Reading nanobody edits against archaeal elongation factor 1-beta

The surface that this nanobody covers on archaeal elongation factor 1-beta is made mostly of beta strands, with a few loop residues alongside. All structures here are computed, and whether an edit raises or lowers binding is likewise a prediction that no experiment has checked.

Target sequence: MELNVVTTLRIMPTDPGIDLESIKEDLEEIVKQFGKIHKTEVKPVAFGLNSLEVVILLNDSKGGMEEIESRVRGLNGVGSVEVIDISRL

Starting nanobody: QVQLVESGGGLVQAGASLRLSCAASGSIDSSDILLMGWYRQAPGKQRELVAAIIVVDDSTNYADSVKGRFTISRDRAKNMVYLQMNSLKPEDTAVYYCNFLYLVGTRVEDSWGQGTQVTVSS

Computed backbone of the complex, before any changes:
């Protein structure tokens, strides 16, 4: 599989008590079907709430971006998913 | 801003080998590097991809014209990338540019070297 797109997602949990490491693990299982995770970071947002920012490499001919977004939005504890950057490699 | 410096170019006869090197200077976290690559531009032609490494899995991509003759590799510890060029042809004559693609925060940026000339005489 040829990786030719890099994208950054910002994942917001529903509340501060959500275990971001569990979301990261579930995300890894979703992403490996379409590409690879390059990097993850936990970023503070506000009011004790943290986000998970994830850099993912994909092959754009597989249509994986929308599927990843949809599956991640369905994960337990995920409040929102935002695509904050997309670039071609 | 990351500065890239190529070295190893020169004038050689057809059939010879050269090894290009590219070093990154400046402050860059190796975990932020996404891709290291080599491009070339011959007079009157567009710059074209020669070879690239995707850092996350070290997968490589080569232009059809160089497959089997050129090999891209990297030094993970030093943020260096190399191009071993074997069985050189006059058609390989070009300025060769190093390119790094990397993260600045959440944005993807790139840097290019100034280039190194490779000339292959028949």
């Amino acid at each position: 599989m040829e990786l030719n797109v890099v994208t950054t997602l910002r994942i917001m949990p529903t509340d501060p008590g959500i275990d971001l490491e569990s979301i990261k693990e579930d995300l890894e299982e979703i992403v490996k079907q379409f590409g690879k995770i390059h990097k993850t970071e936990v970023k503070p947002v506000a009011f004790g709430l943290n986000s998970l920012e994830v850099v993912i490499l994909l092959n754009d001919s597989k249509g994986g971006m929308e599927e990843i977004e949809s599956r991640v939005r369905g994960l337990n504890g995920v409040g929102s998913v935002e695509v904050i950057d997309i670039s071609r490699l | 801003q990351v500065q890239l410096v190529e070295s190893g170019g020169g004038l050689v006869q057809a059939g010879a080998s050269l090894r290009l090197s590219c070093a990154a200077s400046g402050s860059i976290d190796s975990s932020d590097i996404l891709l290291m690559g080599w491009y070339r531009q011959a007079p009157g032609k567009q710059r074209e991809l020669v070879a690239a490494i995707i850092v996350v899995d070290d997968s490589t991509n080569y232009a059809d014209s160089v497959k089997g003759r050129f090999t891209i590799s990297r030094d993970r510890a030093k943020n260096m990338v190399y191009l071993q060029m074997n069985s050189l042809k006059p058609e390989d004559t070009a300025v060769y540019y190093c390119n790094f693609l990397y993260l600045v925060g959440t944005r993807v940026e790139d840097s290019w070297g100034q280039g190194t000339q490779v000339t292959v005489s028949s």

Numbering runs sequentially along each chain, without an antibody scheme. Each round edits the reference, meaning the best nanobody so far, and is compared with it. The first reference is the starting design, whose position on the target is uncertain.

Round 1. What does p.Ser31Arg/p.Leu103Asn do, adding charge to CDR1 and polarity to CDR3?

Result: The variant is predicted to bind worse. Neither design docks reliably, and the two edits' effects cannot be separated.

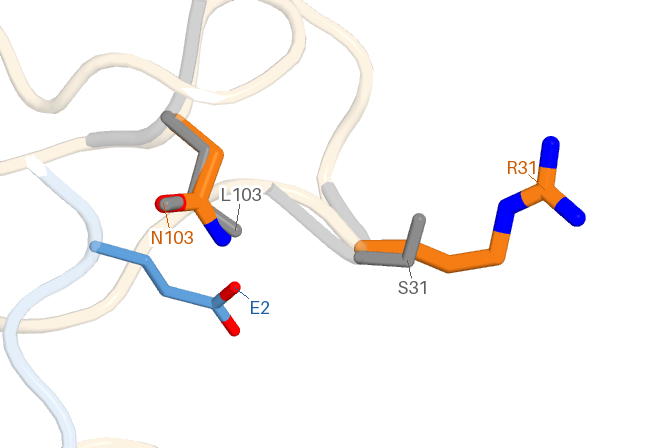
Edits p.Ser31Arg/p.Leu103Asn near target Glu2, with the old binder laid onto the new pose, old side chains gray, new ones orange and target residues blue. Dashes in these pictures mark polar contacts in a single prediction; the text goes by what most predictions agree on, which may be fewer bonds.

Round 2. How does p.Leu35Phe, an aromatic edit in CDR1, fare?

Result: Predicted affinity is lower. With no dependable pose, it is unclear what the ring meets.

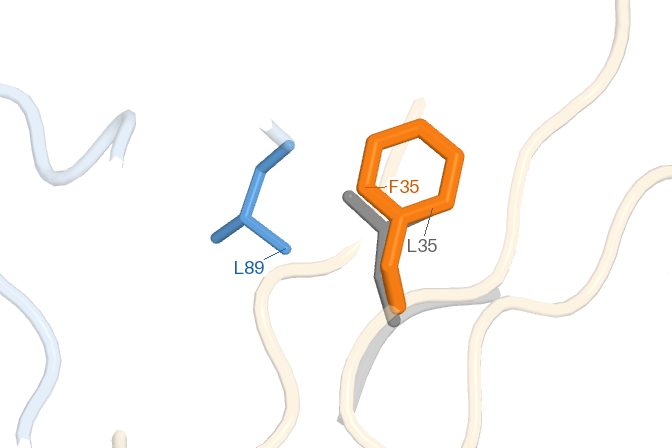
Edit p.Leu35Phe with target Leu89.

Round 3. What follows from p.Leu34Ser in CDR1?

Result: This is expected to reduce affinity. Serine gives up most of leucine's nonpolar surface, though no trustworthy contacts show whether that is the cause.

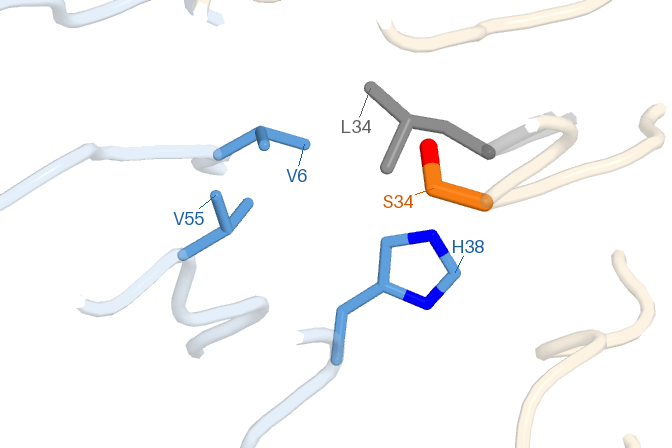
Edit p.Leu34Ser with target Val6, His38 and Val55.

Round 4. What about p.Val56Ile/p.Glu109Gly, which enlarges a CDR2 side chain and removes a CDR3 charge?

Result: The pair is predicted to bind worse. Docking stays uncertain, and neither edit can be singled out.

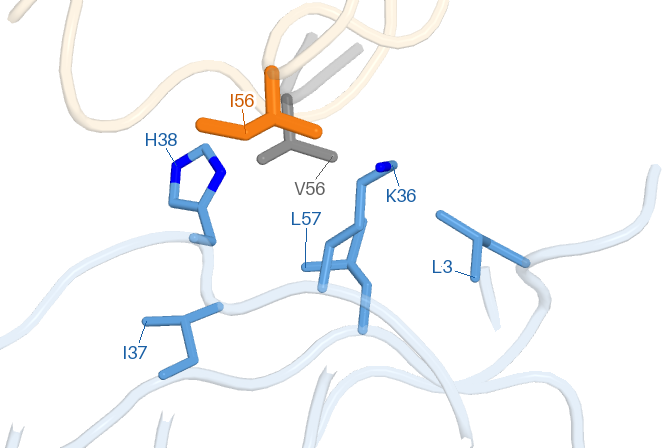
Edit p.Val56Ile with target Leu3, Lys36, Ile37, His38 and Leu57.

Round 5. How does p.Asn61His in CDR2 compare?

Result: Predicted affinity is about the same. Exchanging an amide for an imidazole leaves the pose unresolved, and the reference stays.

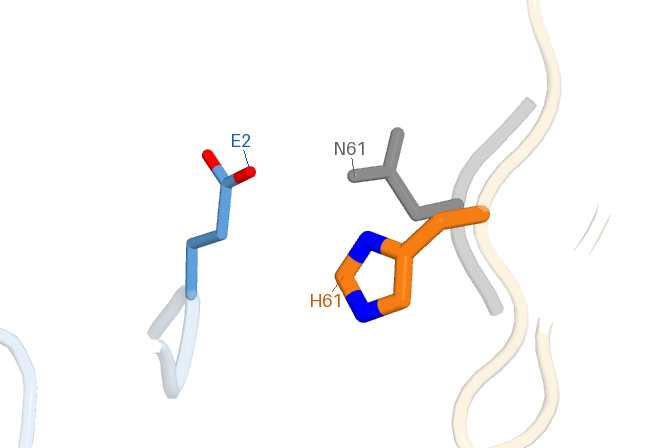
Edit p.Asn61His with target Glu2.

Round 6. What is the effect of p.Val108Asn in CDR3?

Result: Affinity is expected to fall. A polar amide replaces a nonpolar branch that suits extended backbone, but there is no reliable pose to explain the drop.

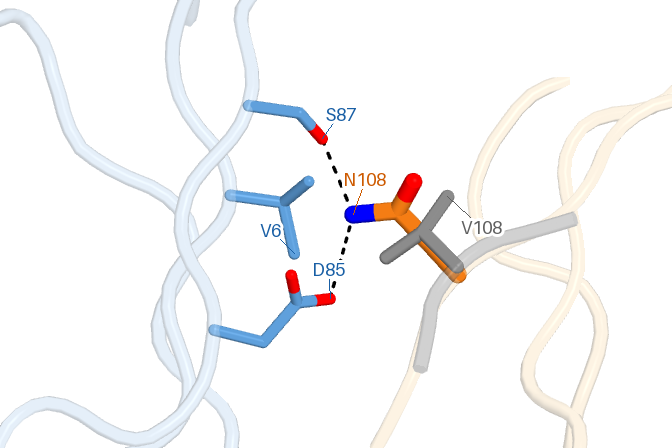
Edit p.Val108Asn with target Val6, Asp85 and Ser87.

Round 7. What comes of p.Ser31Ala/p.Leu103Phe, removing a CDR1 hydroxyl and adding a CDR3 ring?

Result: This variant is predicted to bind worse. Its placement remains doubtful, and either edit could be responsible.

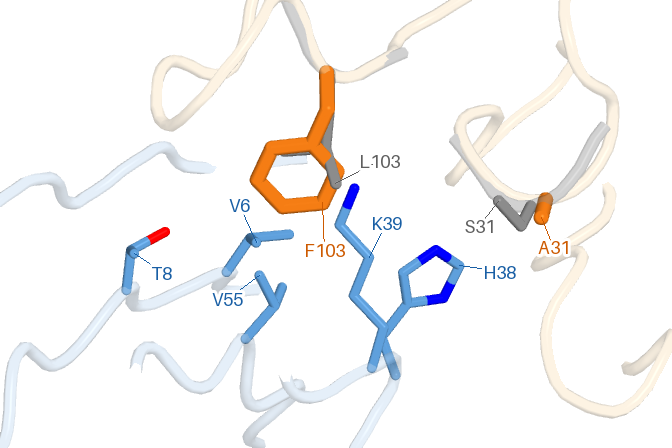
Edits p.Ser31Ala/p.Leu103Phe with target Val6, Thr8, His38, Lys39 and Val55.

Round 8. How does p.Leu34Asn fare in CDR1?

Result: Predicted affinity is lower, again without a settled pose. Asparagine is close to leucine in size, so together with serine it suggests that this position needs nonpolar character.

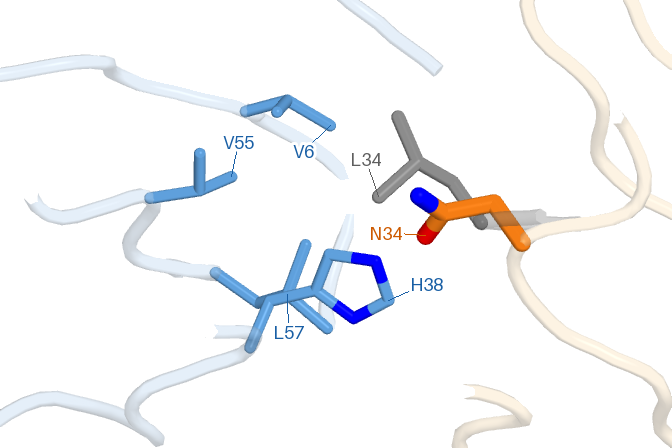
Edit p.Leu34Asn with target Val6, His38, Val55 and Leu57.

Round 9. What does p.Val56Leu do in CDR2?

Result: It is expected to leave affinity roughly unchanged. Valine had no dependable placement, whereas leucine rests against target Lys36 and Leu57. Those contacts bring no clear gain, so the edit is not kept.

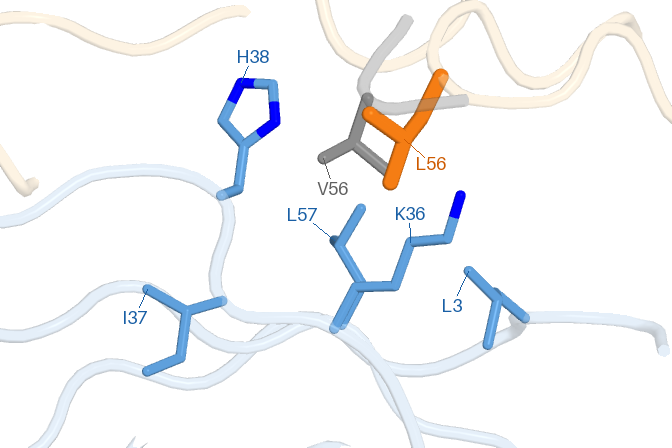
Edit p.Val56Leu with target Leu3, Lys36, Ile37, His38 and Leu57.

Round 10. What happens when p.Asp32Val removes a CDR1 charge?

Result: The nanobody is predicted to bind worse. Valine cannot make aspartate's polar bonds, but uncertain docking leaves any lost partner unidentified.

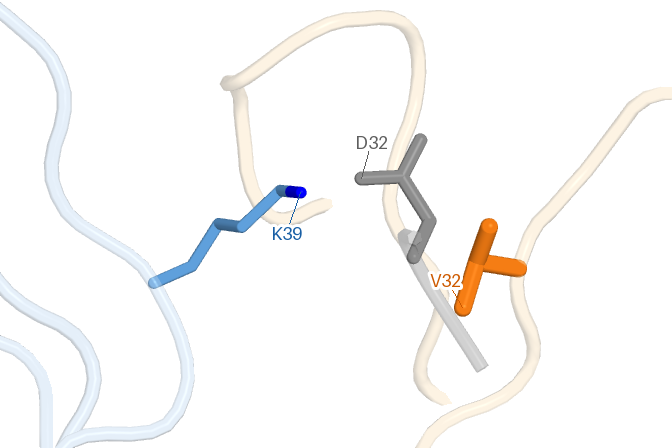
Edit p.Asp32Val with target Lys39.

Round 11. How does p.Ser31Tyr/p.Ile54Val, enlarging a CDR1 residue and trimming one in CDR2, compare?

Result: The pair is predicted to bind better and becomes the reference. The nanobody now has a defined pose, with its Val54 against target Leu3 and the stem of Lys36, both suited to a small nonpolar group. Its Tyr31 makes no consistent target contact. Since the edits come together, neither earns the credit alone.

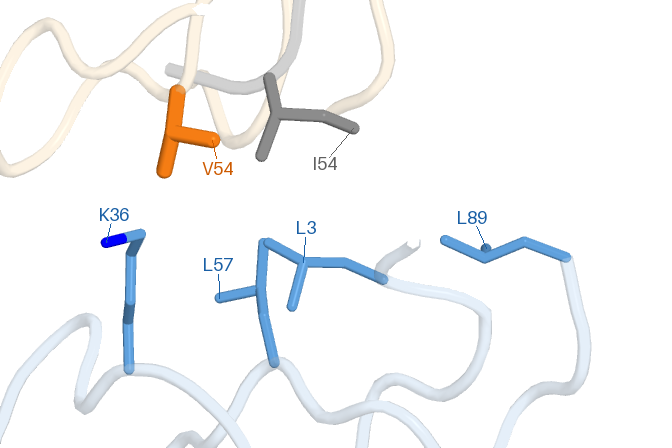
Edit p.Ile54Val with target Leu3, Lys36, Leu57 and Leu89.

Round 12. What does the CDR1 isomer swap p.Ile33Leu do?

Result: Predicted affinity hardly moves, and Ile33 stays. Both side chains only graze target His38, which may explain the indifference. Elsewhere, binder Asp32 gains a hydrogen bond to that histidine, while binder Val56 loses contact with target Lys36.

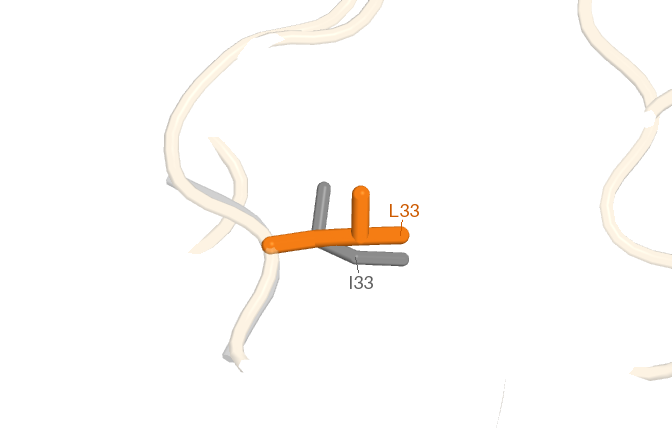
Edit p.Ile33Leu, with no target residue near enough to draw.

Round 13. What does p.Leu103Phe do on its own in CDR3?

Result: It is expected to reduce affinity sharply. Leucine lies against target Val55, and with phenylalanine the pose becomes unreliable. A rigid, bulkier ring probably fits this spot poorly, consistent with round 7.

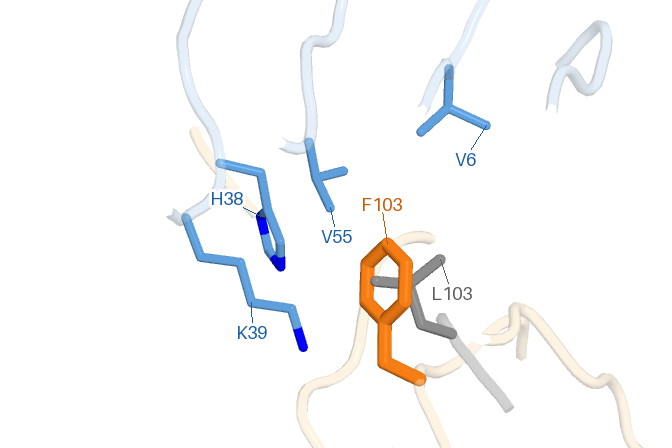
Edit p.Leu103Phe with target Val6, His38, Lys39 and Val55.

Round 14. How does p.Leu101Ile, which moves a side-chain branch in CDR3, fare?

Result: Predicted affinity is higher, and Ile101 joins the reference. Both isomers touch target Leu89, while binder Val56 loses contact with target Lys36 and binder Thr106 loses its hydrogen bond to target Asp85. These contacts do not explain the gain, though isoleucine's preference for strand-like backbone might contribute.

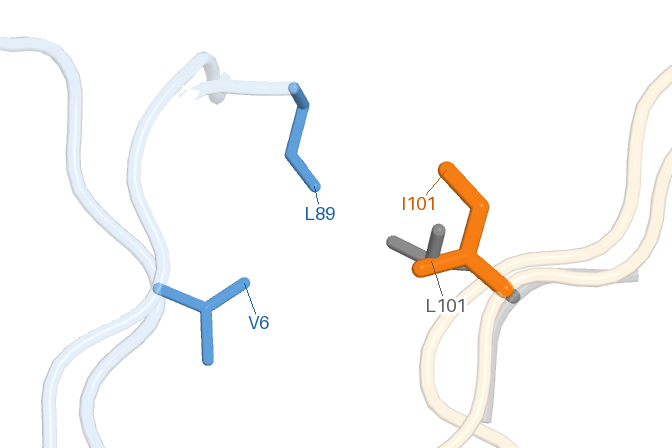
Edit p.Leu101Ile with target Val6 and Leu89.

Round 15. What follows from p.Asp32Phe in CDR1?

Result: The variant is predicted to bind far worse. Aspartate forms a salt bridge with target Lys39, which phenylalanine cannot replace, and the defined pose is lost. Valine also fared poorly here, suggesting a need for a polar or charged group.

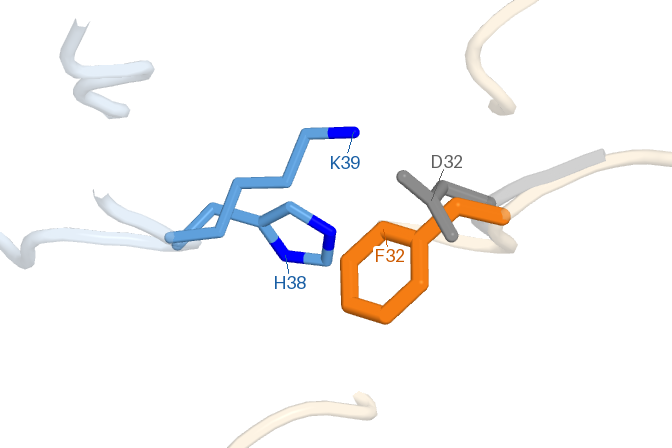
Edit p.Asp32Phe near target His38 and Lys39, with the variant laid onto the earlier design's pose.

Round 16. What is the effect of p.Leu34Tyr in CDR1?

Result: Affinity is expected to drop steeply. Leucine nestles among target Val6, His38 and Leu57, whereas the tyrosine variant has no dependable placement. Taken with serine and asparagine, this suggests a site suited to a medium-sized, wholly nonpolar side chain.

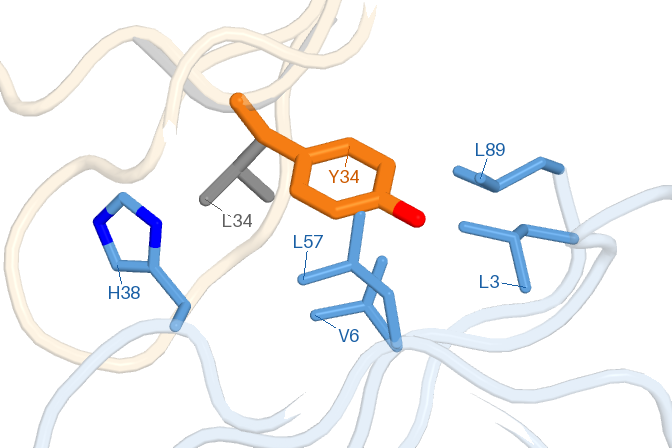
Edit p.Leu34Tyr near target Leu3, Val6, His38, Leu57 and Leu89, with the variant laid onto the earlier design's pose.

Round 17. How does the CDR1 edit p.Leu35Phe fare on the current reference?

Result: It is predicted to bind far better and is kept. Leucine touches only target Leu57, but the pose shifts and phenylalanine lies against target Leu3, Asn4, Val5, Val6 and Leu89. This broad, mostly nonpolar patch plausibly suits a flat ring. Binder Asp32 trades its salt bridge with target Lys39 for packing and a hydrogen bond with target His38. Binder Ala52 reaches target Leu89, while binder Val54 and Asp57 leave target Lys36. The same edit lowered predicted affinity in round 2, so its benefit appears to depend on one or more of the edits kept since.

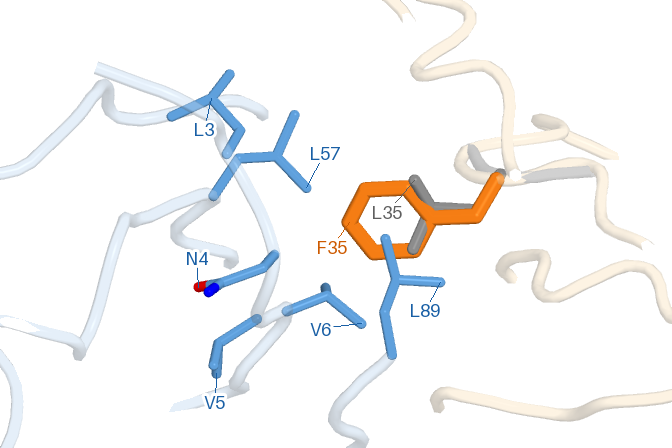
Edit p.Leu35Phe with target Leu3, Asn4, Val5, Val6, Leu57 and Leu89, the old binder laid onto the new pose.

The best design overall carries p.Ser31Tyr/p.Leu35Phe/p.Ile54Val/p.Leu101Ile. Its modelled interface is well defined, and it is predicted to bind far better than the start.

Final nanobody: QVQLVESGGGLVQAGASLRLSCAASGSIDSYDILFMGWYRQAPGKQRELVAAIVVVDDSTNYADSVKGRFTISRDRAKNMVYLQMNSLKPEDTAVYYCNFIYLVGTRVEDSWGQGTQVTVSS

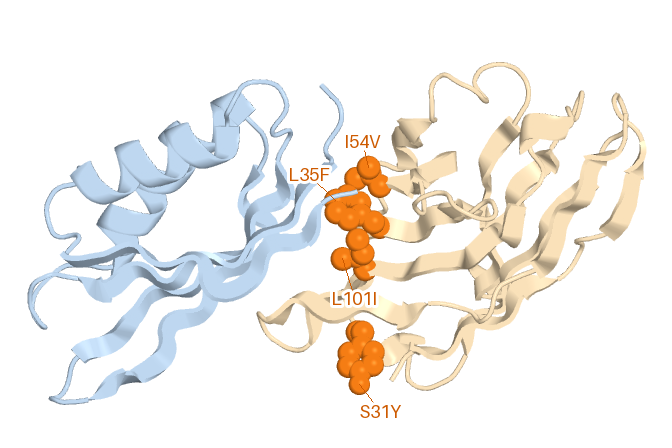
The whole final complex, with the target pale blue, the binder pale orange and side chains that differ from the start as orange spheres.

For this target, the predictions favor nonpolar side chains matched in size to its exposed strands. Binder position 35 suits phenylalanine over target residues 3 to 6 and Leu89, given the other kept edits. Position 34 suits leucine against target Val6 and His38, and position 103 suits leucine against target Val55. Smaller aliphatic contacts surround these: binder Val54 on target Leu3, Val56 on target Leu57, Leu49 and Ala52 on target Leu89, and Ile101, in the final pose, on target Ser87.

Polar bonds complete the modelled interface. Aspartate is favored at binder position 32, beside target His38. In CDR3, the Gly105 backbone hydrogen-bonds to target Lys39, and Val108 packs against target Val6 and Asp85, with a backbone hydrogen bond to the latter. Binder Thr106, never edited, hydrogen-bonds to target Thr8 and Glu53 and lies against target Glu41 and Val55.

The predictions argue against polar replacements at binder positions 34 and 108, the aromatic rings tried at 34 and 103, and nonpolar replacements for Asp32.